Target, a ribosomal protein eL8/eL30/eS12/Gadd45 domain-containing protein from an Acholeplasmataceae bacterium: MRGVLGLIQRARKLTTGTDLVINGLQKQEVYLVLVSSDASKNTKKKITDKANYYGVNILEIDDYLLNQSIGKMNVKVCGITDEGFANLLVSKKGM

Starting design, a 92-residue minibinder: SESIIDFFQKNFDDESLYALLLFLYEHREELEKLGMSKKHIKELEELAKEAAKSGKPYDKEVVKKFRKFLKKLKKEGDAKALEAFINKLFDV

Predicted structure:
Amino acid sequence: MRGVLGLIQRARKLTTGTDLVINGLQKQEVYLVLVSSDASKNTKKKITDKANYYGVNILEIDDYLLNQSIGKMNVKVCGITDEGFANLLVSKKGM
Amino acid sequence: SESIIDFFQKNFDDESLYALLLFLYEHREELEKLGMSKKHIKELEELAKEAAKSGKPYDKEVVKKFRKFLKKLKKEGDAKALEAFINKLFDV
């Protein structure tokens, strides 16, 4: 997970932050949502409801793993803006 | 079963393949430790140098050459090294 998220970020196919991810969902530019296990109950509900409304998958990810993978702190929500990378993440998590 | 190379060829656009090329180059020592031949490592380095000369955004000819390189890896048996490397990216 750490290395693959770093690759996605280098490819500029990753958006971070609840508001920007919701914006990307509305524009049909986000193909997968990752939510931190440490996100607040309200944040998880908000982003889950939005992802479901737009028919986009959502995966929960460990908070430390998420932030270390992208070289950030306190990111609670990110979106994958490339379908190929989104499918890769889903297929590998399904193993 | 479908190889990781088939997955990349089918599912990645040119920008994503370009990013993959540069990423593999940055991790070439790990690829060699996982079994990728020195021949293929050298070819990867040559493609990455060509990509660097083109600057940003991606160069269509470099991506086309990278697609051929991935096909060569599959044909010549180094796909396993690439698959092992990608699987390690998913480890915690």

The site on the target centres on two helices, one bearing Val4, Leu7, Arg10 and Ala11, the other Gly84, Phe85, Leu88, Leu89 and Lys92. Nearby loops supply Met1, Arg12, Lys13, Asp82 and Lys93, and strands add Leu34 and Ile61. All structures and outcomes here are computed predictions, plausible but untested by experiment.

Each mutant is built on and compared with the template, the best design so far. The first template is the starting design, which the model cannot place reliably on the target.

F23I, in the binder's second helix, lowers predicted affinity. It replaces an aromatic ring with a smaller, branched side chain, but neither version docks convincingly, so no particular contact can be blamed.

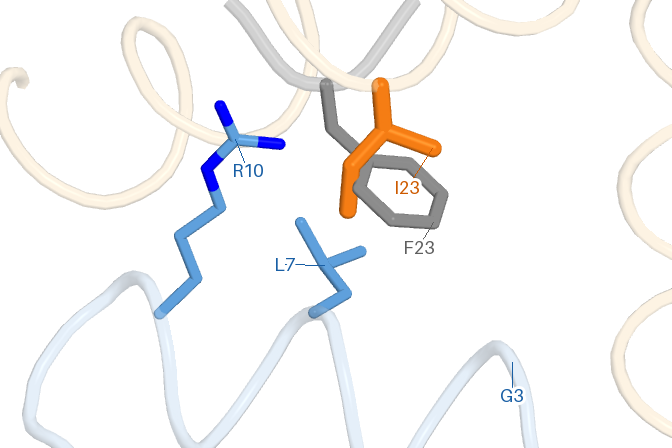
F23I near target Gly3, Leu7 and Arg10, with the old side chain in gray, the new one in orange and target residues in blue. The close-ups each come from a single predicted structure, whose polar contacts are dashed; the description keeps to bonds found in a majority of the models.

F23D/L89I comes out behind in the prediction. It puts a charge in the second helix and a β-branched residue in the fifth. The binding mode stays unresolved, and the two effects cannot be separated.

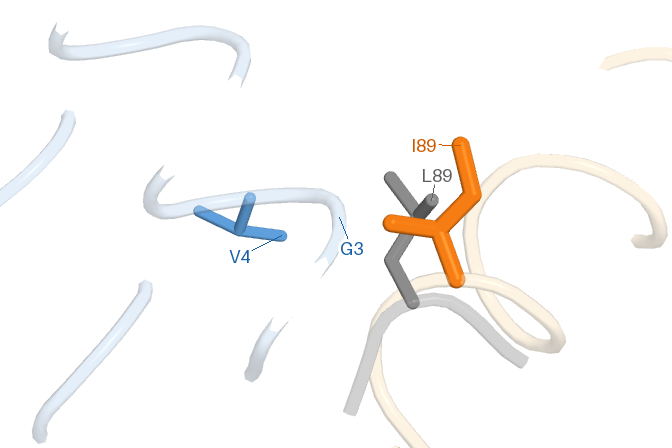
L89I beside target Gly3 and Val4.

With V92K, predicted affinity is essentially unchanged. The lysine at the binder's C-terminus grazes target Arg2, a like-charged neighbor with little to offer it.

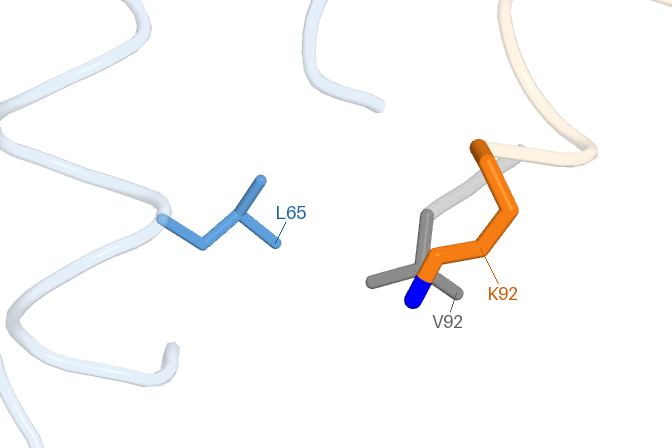
V92K with target Leu65.

F23Q comes out level in the prediction. A neutral polar side chain replaces the ring, and the binder still has no settled position.

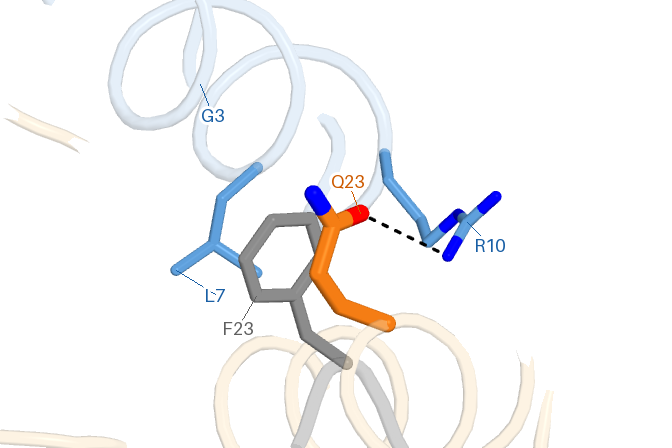
F23Q near target Gly3, Leu7 and Arg10.

For F7E, too, predicted affinity holds steady. Exchanging a ring for a carboxylate in the first helix yields no dependable interface.

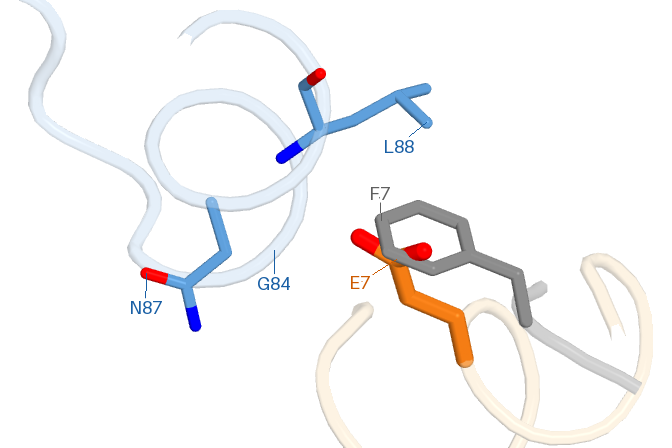
F7E near target Gly84, Asn87 and Leu88.

F90R/V92A makes no appreciable difference to predicted affinity. It strips hydrophobic bulk from the binder's C-terminal end, and placement remains uncertain.

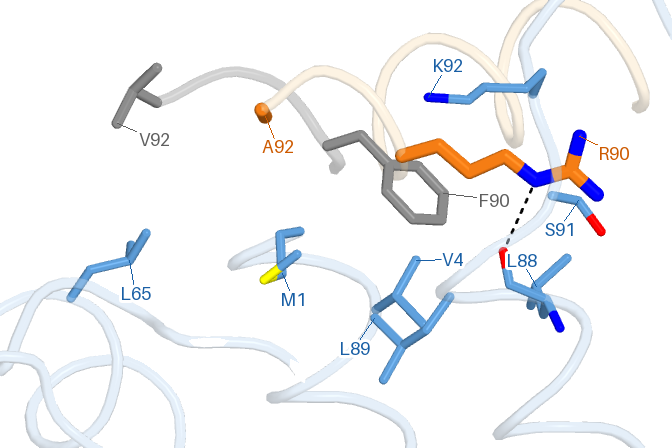
F90R/V92A among target Met1, Val4, Leu65, Leu88, Leu89, Ser91 and Lys92.

E15R, a charge reversal in the second helix, leaves the prediction about where it was, again without a defined complex. Such ties say little about a position, since there may be no interface to disrupt. The starting design remains the template.

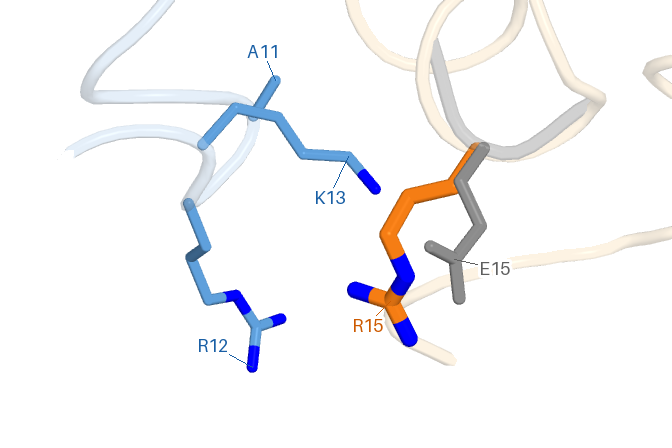
E15R near target Ala11, Arg12 and Lys13.

With F7Y/H27N, predicted affinity rises sharply, and this mutant becomes the template. The binder now takes a defined position. Its Tyr7 packs against target Gly84 and Leu88 and hydrogen-bonds to their backbone, while its Asn27 makes no consistent contact. Glycine leaves the helix backbone exposed, so a ring can lie close and bring a hydroxyl within bonding reach. That makes tyrosine the likelier contributor, although the two mutations arrive together.

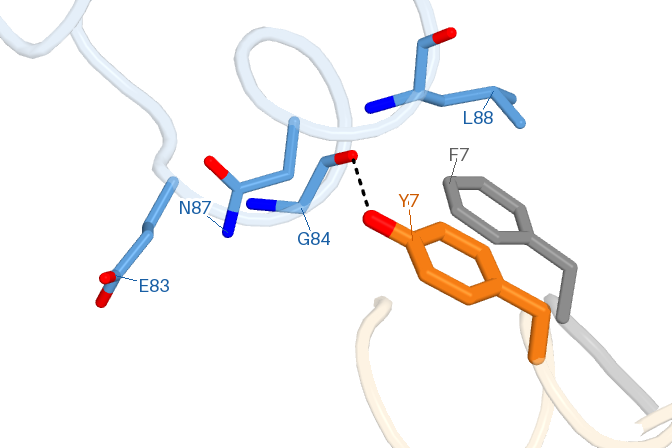
F7Y with target Glu83, Gly84, Asn87 and Leu88.

L20F sends predicted affinity steeply down. Binder Leu20, in the second helix, only brushes target Leu7, whereas Phe20 packs against it. Binder Phe8 and Phe12 also gain packing, on target Leu88 and Gly84 respectively. However, binder Glu15 loses its packing on target Ala11 and Arg12 and its salt bridge to Arg12. The larger ring may shift the helix, buying hydrophobic contact at the expense of a more valuable charged one.

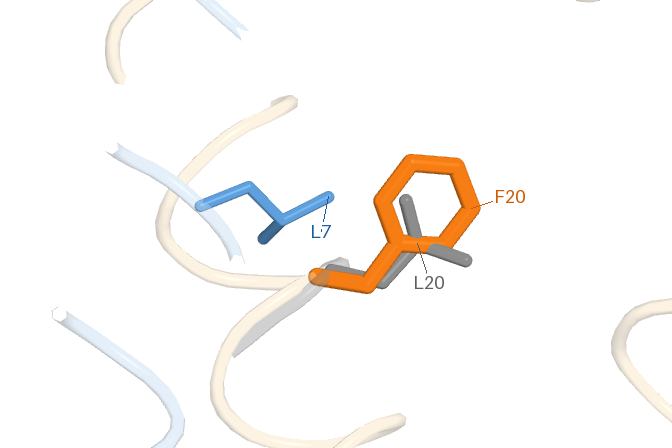
L20F beside target Leu7.

F12V/L20A falls far behind in the prediction. In the template, binder Phe12 reaches from the loop after the first helix to pack on target Phe85. With both side chains shortened, the model no longer finds a reliable binding mode. Lost aromatic packing, weaker support around position 20, or both could be responsible.

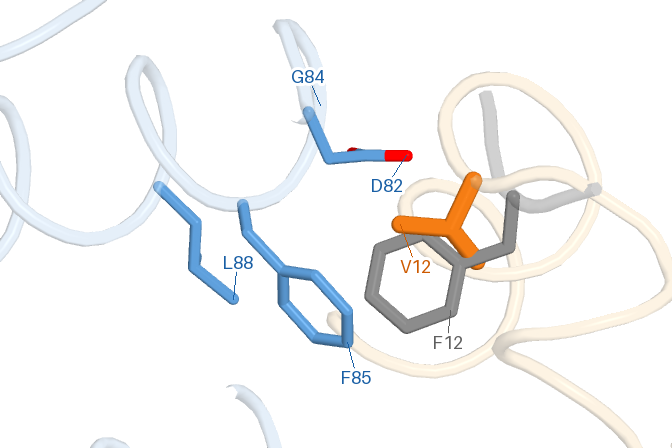
F12V with target Asp82, Gly84, Phe85 and Leu88.

V92L increases predicted affinity and is carried forward. Binder Val92 merely skims target Met1, Arg2 and Leu65, while Leu92 packs on Lys93. Leucine's extra reach probably lets the terminus rest against the lysine's aliphatic stem. The earlier lysine and alanine here were tried without a settled interface, so they offer no direct comparison.

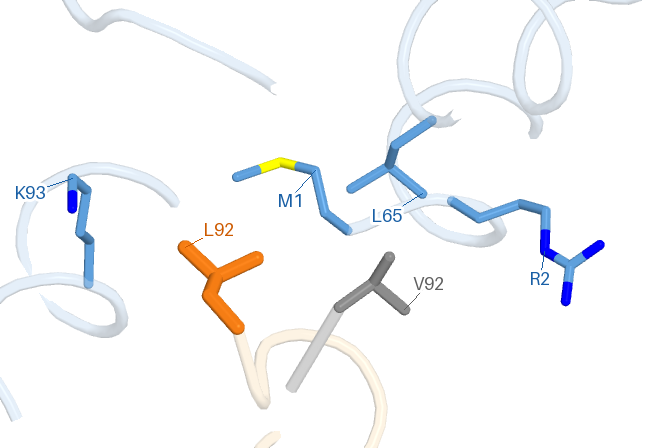
V92L with target Met1, Arg2, Leu65 and Lys93.

Predicted affinity decreases heavily with F12Y/D13N. In the template, binder Phe12 packs on target Gly84 and Phe85, and binder Asp13 forms a salt bridge with target Lys13 while lying near the like-charged Asp82. The mutant has no dependable placement. Asparagine would ease that repulsion but forfeit the salt bridge, and tyrosine may push a hydroxyl into a snug nonpolar contact. Either could account for the loss.

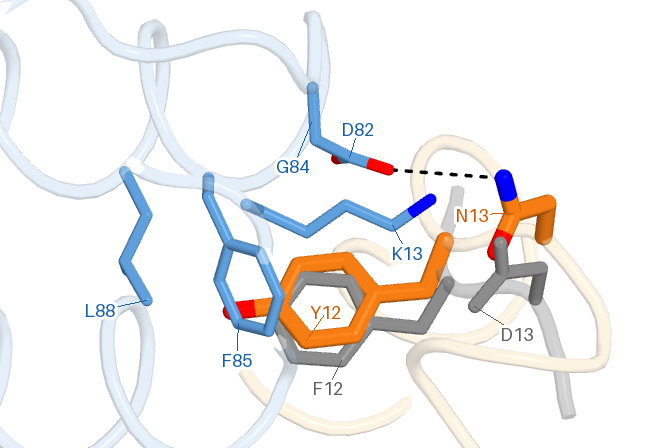
F12Y/D13N with target Lys13, Asp82, Gly84, Phe85 and Leu88.

N11H/A19F also comes out well behind in the prediction. At the end of the binder's first helix, Asn11 lightly contacts target Asp82 and Gly84, and His11 keeps only the latter. In the second helix, Phe19 packs on target Arg10 and Ala11 just as Ala19 does. Crowding by the ring is possible, but these small contact changes do not explain so large a drop.

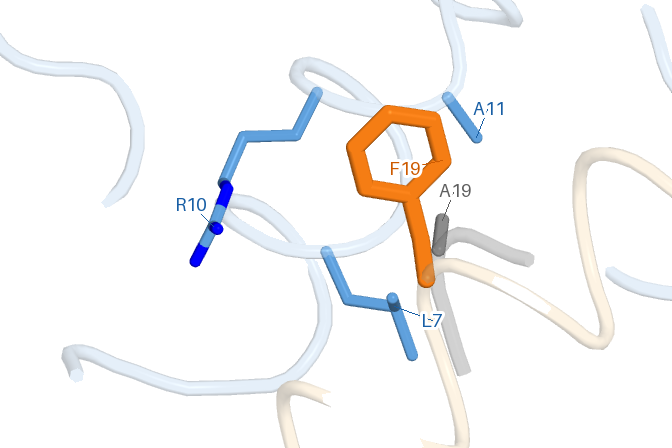
A19F with target Leu7, Arg10 and Ala11.

Y7W causes a large fall in predicted affinity. Binder Tyr7 supplies packing and backbone hydrogen bonding at target Gly84 and Leu88, and with tryptophan the complex becomes ill-defined. The indole is bulkier and holds its hydrogen-bond donor in a different place. This single mutation shows that position 7 matters, and suggests that it needs tyrosine's shape and hydroxyl, beyond simply being aromatic.

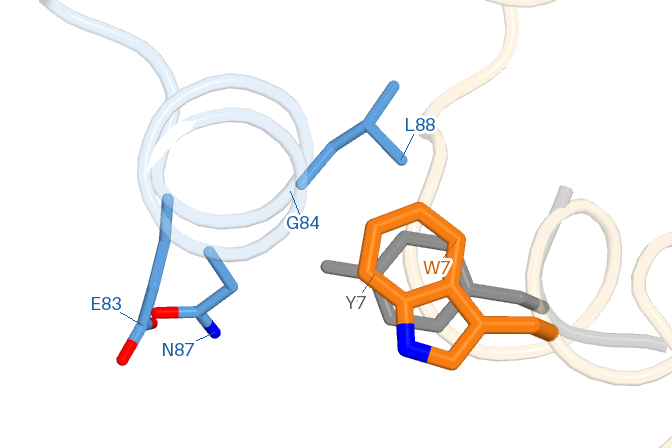
Y7W with target Glu83, Gly84, Asn87 and Leu88.

L89I/D91S comes out ahead in the prediction and becomes the template. Binder Leu89 packs on target Gly3 and Val4, whereas Ile89 packs on Met1 and Val4. Binder Asp91 has no stable partner, and Ser91 lightly meets target Lys92 and Gly94. Their neighbors gain too: binder Phe90 now packs on target Leu7 and Phe85, and binder Leu92 on target Leu34. The C-terminal segment seems to seat more fully in the hydrophobic patch, though neither mutation can be credited alone. The earlier setback involving L89I included F23D and lacked a defined interface.

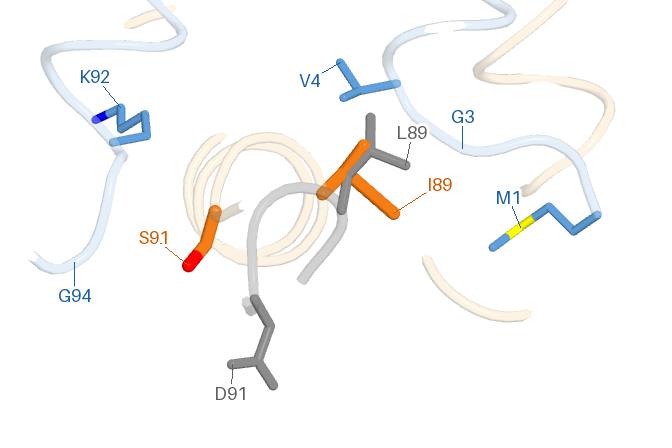
L89I/D91S with target Met1, Gly3, Val4, Lys92 and Gly94.

With Y18F/L82A, predicted affinity drops markedly, and the template is kept. Neither position, in the binder's second and fifth helices, contacts the target consistently before or after. Yet binder Glu15 loses its salt bridge to target Lys13, binder Asn87 its packing on target Lys92, and binder Ile89 its packing on target Val4, while binder Leu20 gains packing on target Leu7. Removing a hydroxyl and much of a leucine may disturb how the binder's helices hold one another in place.

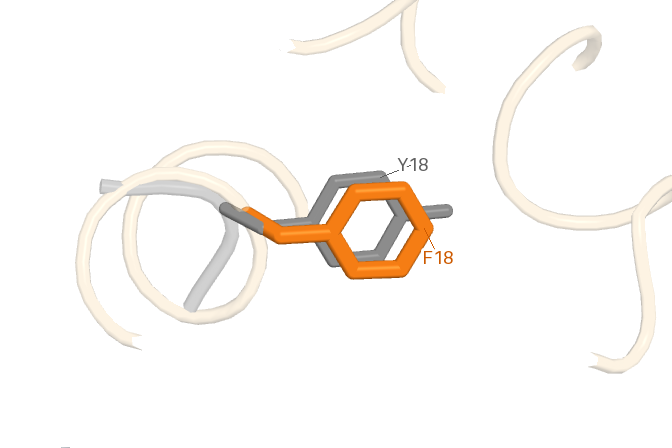
Y18F, with no target residue close enough to be drawn.

The best design overall carries F7Y/H27N/L89I/D91S/V92L. Its predicted affinity is far above that of the start, and its interface is modelled with confidence.

Final sequence: SESIIDYFQKNFDDESLYALLLFLYENREELEKLGMSKKHIKELEELAKEAAKSGKPYDKEVVKKFRKFLKKLKKEGDAKALEAFINKIFSL

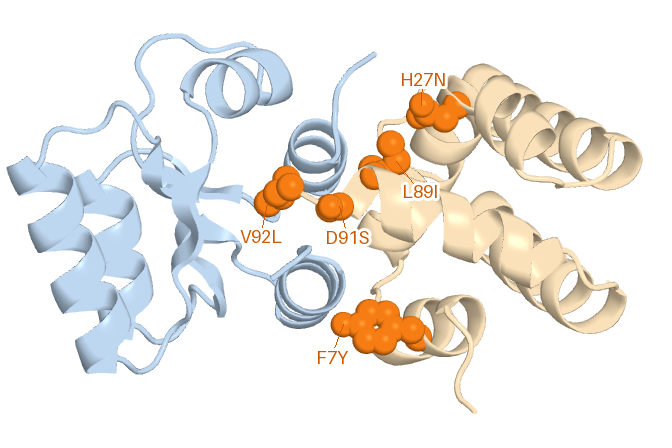
The final complex, with the target in pale blue, the binder in pale orange and side chains that differ from the start as orange spheres.

Against this target, the predictions favor a hydrophobic center with polar contacts at its edges. Binder position 7 is best served by tyrosine, lying on target Gly84 and Leu88 and bonding to their backbone, with binder Phe12 alongside on Gly84 and Phe85. At the binder's C-terminus, Phe90 spans target Val4, Leu7, Phe85, Leu88, Leu89 and Lys92. It is flanked by aliphatic side chains: Ile89 covers target Met1 and Val4, and Leu92 packs on target Leu34, Ile61 and Leu89 while its backbone hydrogen-bonds to Lys93. Binder Phe23 adds cover on target Leu7.

The target's basic edge is matched by acidic binder residues, with Asp13 pairing with Lys13, Glu15 with Arg12 and Lys13, and Glu26 with Arg10. These pairs, like Phe23 and Phe90, are supported by the modelled contacts but never mutated alone in a docked template.

The predictions argue against tryptophan at binder position 7 and phenylalanine at 20. They also disfavor the pairs that alter the Phe12–Asp13 loop, enlarge Asn11 and Ala19, or trim Tyr18 and Leu82. Extra packing is a poor trade when salt bridges are lost with it, and residues that make no steady target contact may still hold the interface in shape.